The target was a DegV family protein from Thermohalobacteraceae.

Target sequence: MEKIKIITDSVSDIPSQYIDEYDIEVIPLTINFESESYKDKVDITVDEFYKKMDESNKLPTTSQVTPMEFLNTYEKFKDDYDYLIVITLSSKLSGTYQSAITAAQLAEIEDKVIVIDSKGITLGQGLIVLEAAKMAKNGKNKDEIIERLNELIDKLEYIIVVDSLENLKKLGRISATKAFLGEKLKIKPVITMKDGYIVQMDKIRGRKKVIKWIIEKMKSENVNLKDKTIAINYARNEEFGIELVDTIKENFDVSEIVFGEVGCTVAIFAGTGAFAIYYEKE

Starting binder sequence: NKIIEEMKKLAKGPLGEMYKEMLEVYLKIDFSKFETKPKTIISEVNGKLYALYFNAFQAPKNGEPEVSLFLFEKKDGKWEEVDAEEVEKQ

In silico complex, binder last:
Amino acid sequence: MEKIKIITDSVSDIPSQYIDEYDIEVIPLTINFESESYKDKVDITVDEFYKKMDESNKLPTTSQVTPMEFLNTYEKFKDDYDYLIVITLSSKLSGTYQSAITAAQLAEIEDKVIVIDSKGITLGQGLIVLEAAKMAKNGKNKDEIIERLNELIDKLEYIIVVDSLENLKKLGRISATKAFLGEKLKIKPVITMKDGYIVQMDKIRGRKKVIKWIIEKMKSENVNLKDKTIAINYARNEEFGIELVDTIKENFDVSEIVFGEVGCTVAIFAGTGAFAIYYEKE
Amino acid sequence: NKIIEEMKKLAKGPLGEMYKEMLEVYLKIDFSKFETKPKTIISEVNGKLYALYFNAFQAPKNGEPEVSLFLFEKKDGKWEEVDAEEVEKQ
């Protein structure tokens, strides 16, 4: 039986209970405020992150996982495992994917390290990681895992609802005067992933209508969630995520919902009020 | 641009050949077309083994490339990230 270690970056947003249960290794991205840098959910909690965001007039930046950080992780596990399967956020959105590949070259273990471009972010990436980790725990070999991950990556749907432009305007990206008086609370841009890129899917007025739109879309796709794991997450406003969870349970026979708050890296992009669902299409 | 000036400066120092080669890689990148072009140069300089890593990535929504440049030295069988300016001072 092959011994397989599952490794991912912090953009996967996997709740800690699953990290612990499936022995997943998570390498954090770096959050850069003007004066200080932090490792996402290692040196800074999500609560502390939002406090610093409120104190800052400038949007923080993020830094990819470096080759050294992957290399240190590979050295930790290379002698105890037959394979290391590394699942990174989309290579179109970060250099983290290439860092993982380069680290395997420097460590001279390219034959042991399989780097998977999830072509995704947040808990969509997290579902891919979780599938790999469940299969590894159940004694599946690397080829079985890779084949299933390729299928899942191809079939995974991302429906990400972001709030108004208010967070961007609060942080000085758009005129605060016009934004404060404008339609900041009504329009809900809906975004998804396509070929590793973030693309706009729709614009829906009002949270209730966007949740209804999600349900109708999933029904039109004849989605069957029995015996499948889906994910739902949120940026700060947990009530929006809970409403979506409840509505999904009312409309679908779902076996497992992974539910949590986004990490600091995703929070910078998504802004307060965002929520999302990730599921495998038929 | 600051990364070009930095590489030109370091190209005059003890790791000069590595930085000259990497600068040529950087200058050939067509940032109007998205493409990930990683490059690692490994070289022994003054009895020490170095690796210079370069990657460029561009998110289509931003339009601006993100460039990563890291220097590593192999010490006692292990790679460690080192500061190019500290190597200059040796």
């Amino acid at each position: 039986m092959e011994k397989i270690k599952i490794i991912t970056d912090s953009v996967s947003d996997i709740p800690s209970q699953y990290i612990d249960e499936y022995d997943i290794e998570v390498i954090p991205l770096t959050i850069n405020f003007e004066s200080e840098s932090y490792k996402d959910k290692v040196d800074i909690t999500v609560d502390e992150f939002y406090k610093k965001m409120d104190e800052s007039n400038k949007l923080p930046t993020t830094s990819q996982v470096t080759p050294m950080e992957f290399l240190n992780t590979y050295e930790k596990f290379k002698d105890d495992y037959d394979y290391l399967i590394v699942i990174t956020l989309s290579s179109k959105l970060s250099g983290t994917y290439q860092s993982a590949i380069t680290a395997a070259q420097l460590a001279e273990i390219e034959d042991k390290v399989i780097v998977i471009d999830s072509k995704g972010i947040t808990l969509g990436q997290g579902l891919i990681v979780l599938e790999a980790a469940k299969m590894a725990k159940n004694g599946k070999n690397k080829d079985e895992i890779i084949e299933r991950l390729n299928e899942l990556i191809d079939k995974l749907e991302y429906i990400i609802v972001v709030d108004s432009l208010e967070n961007l305007k609060k942080l000085g990206r758009i005129s605060a005067t016009k934004a404060f008086l404008g339609e900041k609370l009504k329009i809900k841009p809906v975004i998804t992933m396509k070929d590793g890129y973030i693309v706009q899917m729709d614009k829906i007025r009002g949270r209730k209508k966007v949740i209804k739109w999600i349900i109708e879309k999933m029904k039109s796709e004849n989605v069957n969630l029995k015996d499948k794991t889906i994910a739902i997450n949120y940026a700060r406003n947990e009530e929006f995520g809970i409403e979506l969870v409840d509505t999904i349970k009312e409309n679908f026979d779902v076996s497992e919902i992974v539910f949590g708050e986004v990490g600091c890296t995703v929070a910078i992009f998504a802004g307060t009020g965002a929520f999302a669902i990730y599921y495998e299409k038929e | 641009n600051k990364i070009i000036e930095e590489m030109k400066k370091l190209a005059k120092g003890p790791l000069g050949e590595m930085y000259k080669e990497m600068l040529e890689v950087y200058l050939k990148i067509d940032f109007s077309k998205f493409e990930t072009k990683p490059k690692t140069i490994i070289s022994e300089v003054n009895g020490k083994l170095y690796a210079l890593y370069f990657n460029a990535f561009q998110a289509p929504k931003n339009g601006e490339p993100e460039v990563s440049l890291f220097l590593f030295e192999k010490k006692d069988g292990k790679w460690e990230e080192v500061d190019a300016e500290e190597v200059e001072k040796q």

Every structure and outcome here reflects how a prediction model saw the interface, and none was measured in a lab.

Introduced into the binder, Y53R+F70L gave a predicted affinity that was severely compromised. In the parent, the strand residues Tyr53 and Phe70 both rested on the target's Pro67, and also reached its Thr102 and Thr66, respectively. The mutant could not be placed with confidence. A charge on this patch, the loss of the ring at 70, or both may have been responsible.

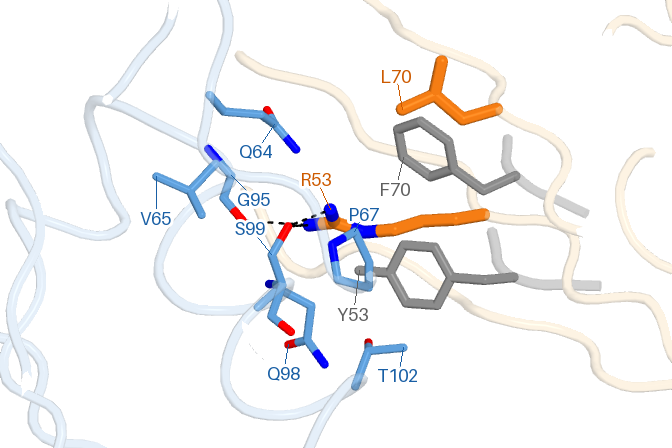
Y53R+F70L near the target's Pro67 and Thr102, with old side chains in gray, new ones in orange and target residues in blue. In every panel, a dashed line is a polar contact in that particular model; only those that persist from model to model count as bonds in the text.

With A51K+F57D, the binder was expected to bind far less avidly. Its Phe57 had lain against the target's Lys92, Leu93 and Ser94, while Ala51 had grazed the target's Leu106. No reliable pose emerged. Both mutations brought charge toward a leucine, which probably suited neither site.

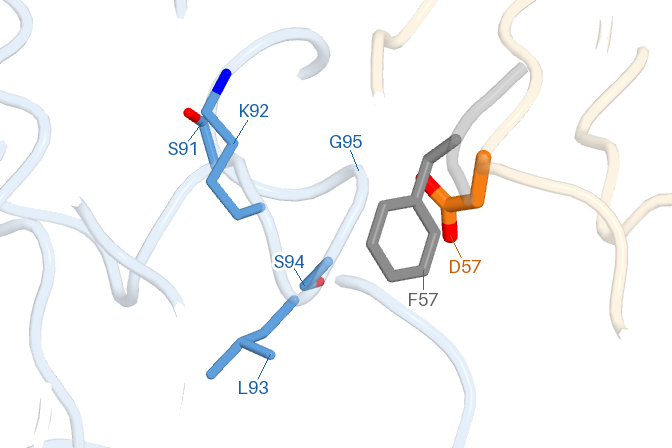
F57D, laid onto the parent's pose, beside the target's Lys92, Leu93 and Ser94.

With W79L, the binder likely ranked below the parent in predicted binding. Its Trp79 had covered the target's Leu106 and hydrogen-bonded to that residue's backbone. A leucine side chain is smaller and cannot make that bond, which may be why the model found no convincing pose. The starting design remained the parent.

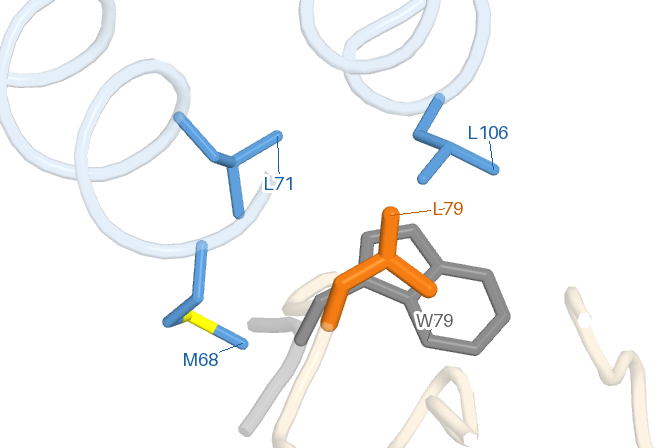
W79L beside the target's Met68, Leu71 and Leu106.

F34G improved the predicted affinity and was carried forward. The binder's Phe34, in a loop, had only brushed the target's Lys92 and Tyr197, and glycine made no lasting contact. Elsewhere, its Phe57 traded the target's Lys92 for Gly95, and its Pro60 settled against Ile174 and Ser175. Removing a bulky, little-used ring perhaps let the binder seat itself better.

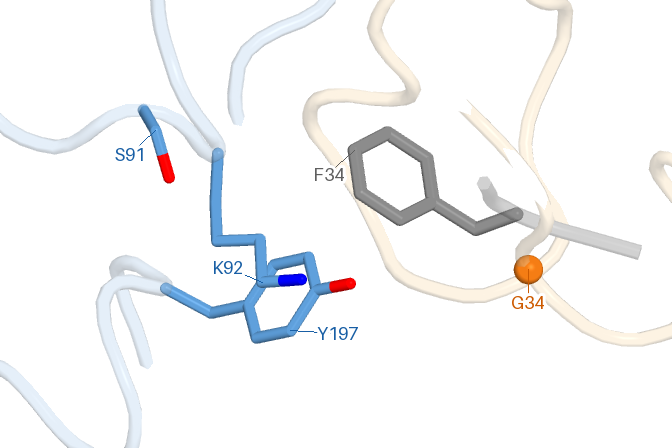
F34G near the target's Ser91, Lys92 and Tyr197.

With F54L, the model suggested, the binder might well bind less avidly. Neither residue at this strand position held on to the target, yet the binder's Phe57, Phe70 and Phe72 lost touch with the target's Gly95, Pro67 and Leu106, respectively. The effect was presumably indirect, through the binder's own packing.

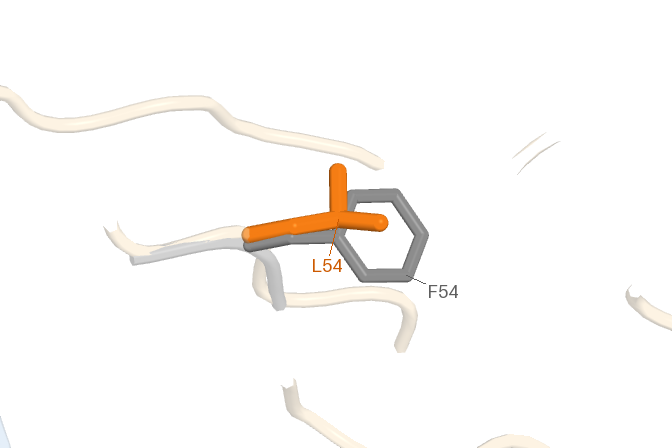
F54L, with the parent laid onto the new pose and no target residue close enough to draw.

K61R+F70M likely placed the binder below the parent in computed binding. The binder's Lys61 had leaned on the target's Tyr197, whereas arginine lay against its Lys169, bringing like charges together. Met70 kept the ring's contacts with the target's Thr66 and Pro67, but the binder's Pro60 left Ser175. Repulsion was a plausible cost, though the more flexible methionine could also have contributed.

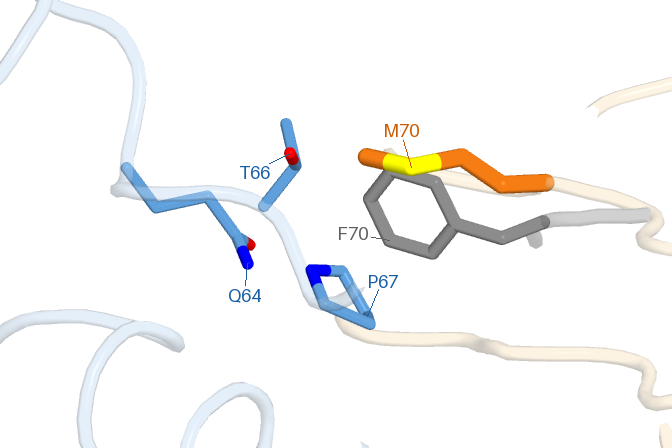
F70M beside the target's Gln64, Thr66 and Pro67.

Introduced together, F54L+P60S improved the predicted affinity, and this mutant became the parent. The binder's Pro60 had rested on the target's Ile174 and Ser175. Serine lay against Arg173 and Ile174 and hydrogen-bonded to the backbone of the target's Gly172 through both its side chain and its backbone, although the binder's Lys61 left Tyr197. Leu54 still made no stable contact, and F54L alone had hurt, so the gain pointed to serine, which has hydrogen-bond donors that proline lacks.

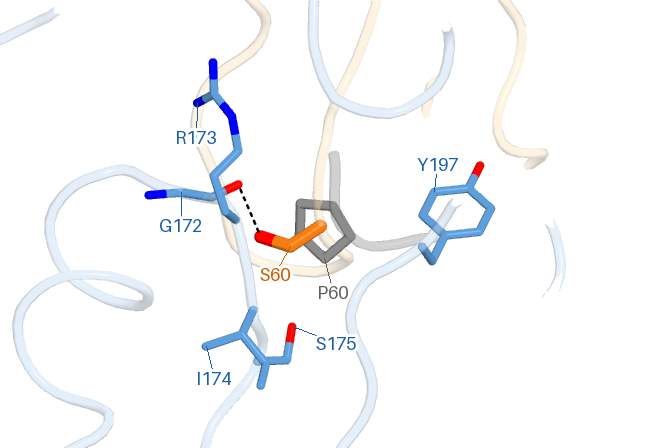
P60S beside the target's Gly172, Arg173, Ile174 and Ser175.

With A59Y+W79Y, the binder was predicted to hold the target less avidly. Tyr59 kept alanine's contacts with the target's Leu93 and Arg173 and added Lys92 and Ser94, but the binder's Phe57 lost Leu93 and its Ser60 lost the backbone-to-backbone bond. Tyr79 still touched the target's Leu106, without tryptophan's hydrogen bond or its reach to Leu71. Crowding at 59 or the smaller ring at 79 could explain the decline.

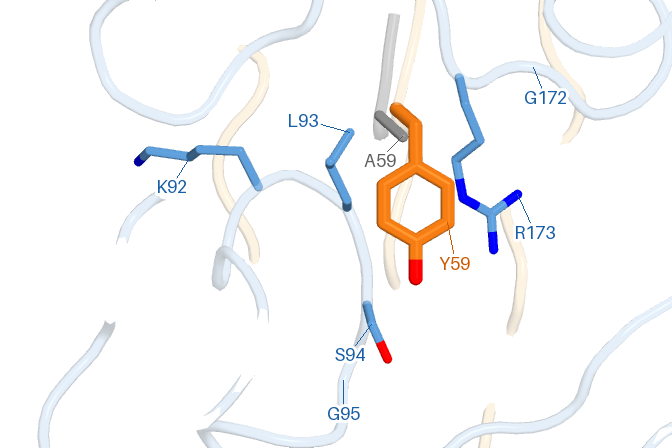
A59Y near the target's Lys92, Leu93, Ser94 and Arg173.

The F72L mutant likely fell below the parent in modelled binding. The binder's Phe72 had spanned the target's helical residues Pro67, Met68 and Leu106, while leucine reached only Met68. The binder's Asn55 and Ser60 also lost packing. This strand position seemed to need the breadth of a ring.

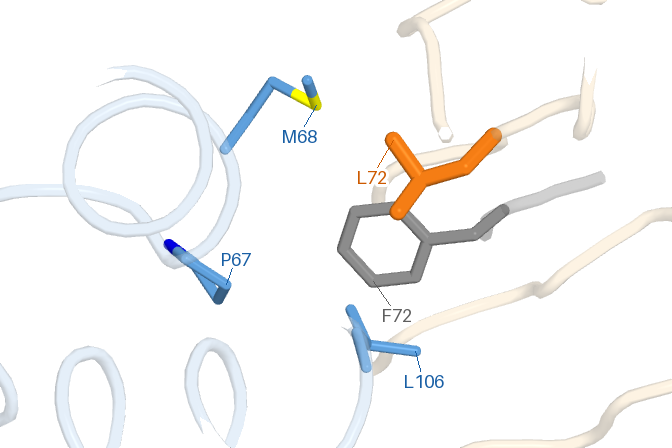
F72L beside the target's Pro67, Met68 and Leu106.

A51L+N62D gave a greatly improved predicted affinity, and both mutations were kept. Leu51 nestled against the target's Leu106, which alanine had scarcely reached. In the binder's loop, Asn62 had only skimmed the target's Ser175, but aspartate pressed against it and hydrogen-bonded to the backbone of Ala176 and Thr177, as suits a carboxylate. The binder's Thr36 also engaged the target's Ser91 and Lys92, though its Ser60 and Ser68 gave up hydrogen bonds. Either mutation, or both, could have driven the gain.

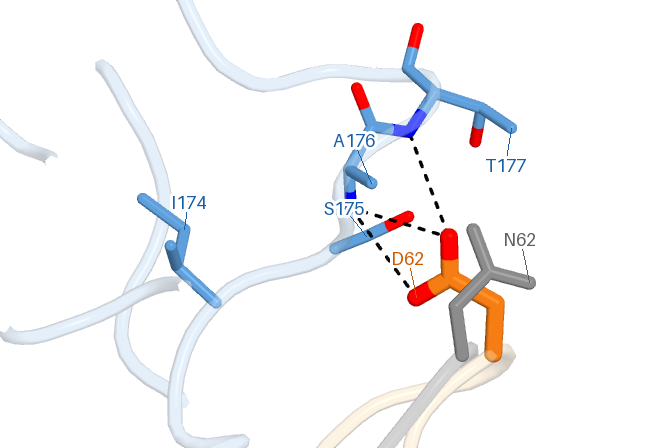
N62D beside the target's Ser175, Ala176 and Thr177.

With K37Q+L54Y, the binder was expected to bind much less avidly. Its Lys37 and Leu54 had just grazed the target's Gln98, and neither replacement kept a stable contact. The binder's Ser68 regained its bond to the target's Gln64, but Thr36 lost its hold on Ser91 and Lys92. Contacts at the mutated positions did not explain so large a fall.

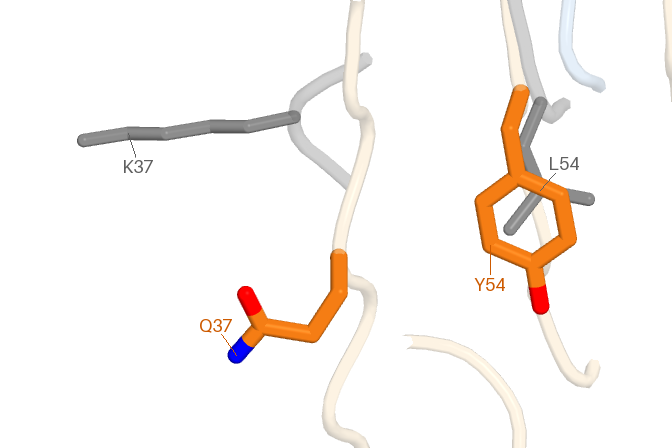
K37Q+L54Y, with the parent laid onto the new pose and no target residue close enough to draw.

F57Q+A59R likely left the binder far below the parent in predicted binding. Its Phe57 had covered the target's Leu93, Ser94 and Gly95, and glutamine held none of them. Arg59 hydrogen-bonded to the backbone of the target's Ser91 and Lys92, but sat near the like charge of Arg173, where alanine had packed. The binder's Thr36 came away as its Glu35 formed a salt bridge with Lys92. The new polar contacts apparently could not offset lost packing and possible repulsion.

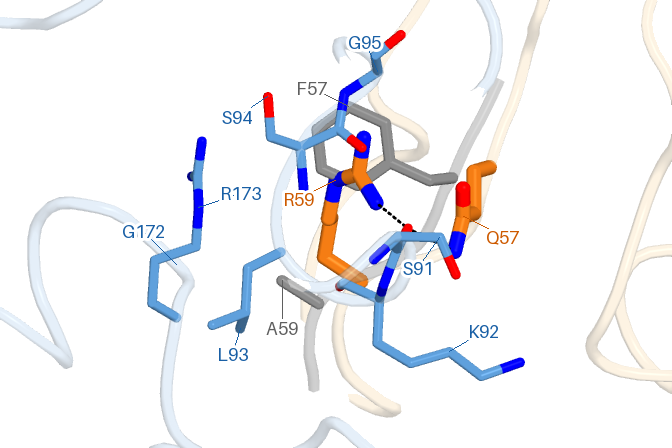
F57Q+A59R near the target's Ser91 to Gly95 and Arg173.

Introduced into the binder, E66G compromised the computed affinity. Its Glu66 had formed a salt bridge with the target's Arg173. Glycine offered nothing in its place, and the binder's Ser60 lost its bond to Gly172. The missing charge probably mattered, although glycine can also loosen a strand.

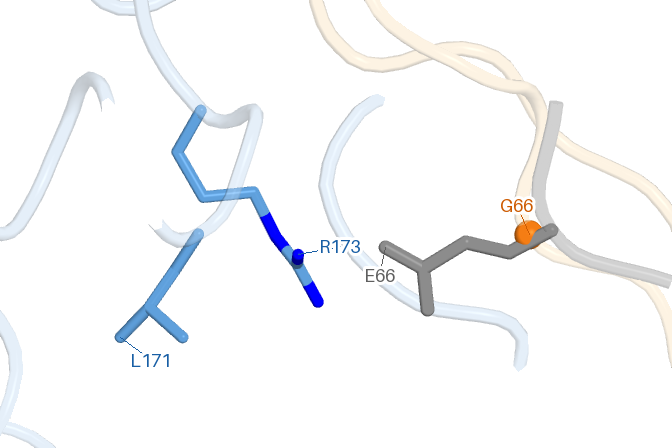
E66G near the target's Leu171 and Arg173.

With Y53A, the prediction was that the binder might well bind more avidly, and this mutant became the parent. Its Tyr53 had touched the target's Pro67, Gln98, Ser99 and Thr102 and hydrogen-bonded to Ser99, whereas alanine hardly reached Thr102. Although some other contacts faded, the binder's Thr36, Thr40 and Asn55 gained hydrogen bonds to the target's Gln98, Gln105 and Gln64, respectively. For all its contacts, the tyrosine may have been holding its neighbors away from the target.

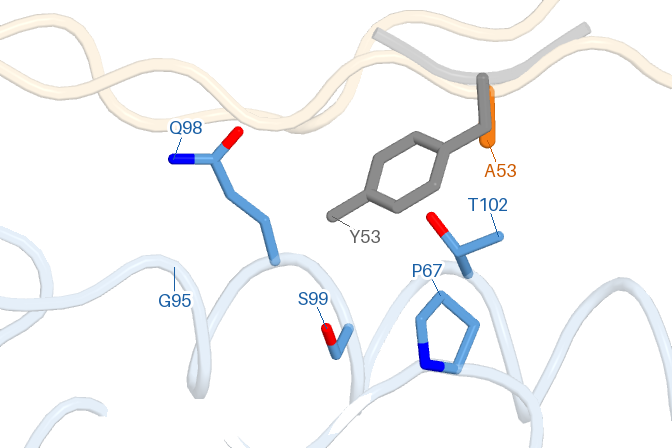
Y53A beside the target's Pro67, Gln98, Ser99 and Thr102.

With G34I+P38Q, the binder likely ranked below the parent in predicted binding. Ile34 met the target's Tyr197, which glycine had only brushed, and bonded to it through the binder's backbone. Gln38 kept proline's contact with the target's Gln98 but exchanged Ile101 for a hydrogen bond to Thr102. Between them, the binder's Thr36 lost its bonds to Ser91 and Gln98, suggesting that a reshaped loop cost more than the new contacts returned.

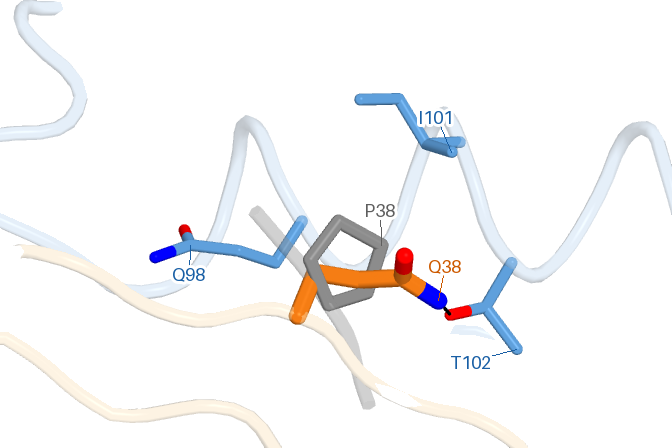
P38Q beside the target's Gln98, Ile101 and Thr102.

The best design overall carried F34G+A51L+Y53A+F54L+P60S+N62D. It had a confidently modelled interface and ranked far above the start in predicted binding.

Final binder sequence: NKIIEEMKKLAKGPLGEMYKEMLEVYLKIDFSKGETKPKTIISEVNGKLYLLALNAFQASKDGEPEVSLFLFEKKDGKWEEVDAEEVEKQ

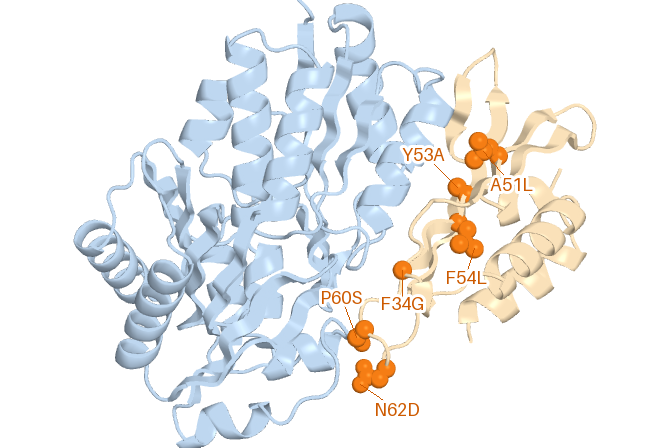
The whole final complex, with the target in pale blue, the binder in pale orange and side chains that differ from the start as orange spheres.

So what did this target want from a binder? The predictions favored broad aromatic side chains, with the binder's Phe57 on the target's Leu93 to Gly95, Phe70 and Phe72 around its Pro67, and Trp79, joined by Leu51, on its Leu106. Along the target's loop from Gly172 to Ala176, they favored polar partners: serine at binder position 60, aspartate at 62, and glutamate at 66 opposite Arg173. They preferred small residues at binder positions 34 and 53, alongside hydrogen bonds from the binder's Thr36, Thr40 and Asn55.

They disfavored shrinking the binder's rings at 72 and 79 or removing its acid at 66. With less certainty, since these mutations came in pairs, they also argued against charges on the nonpolar patches, arginine near the target's Lys169 or Arg173, bulk at binder position 59, and changes that dislodged the binder's Thr36.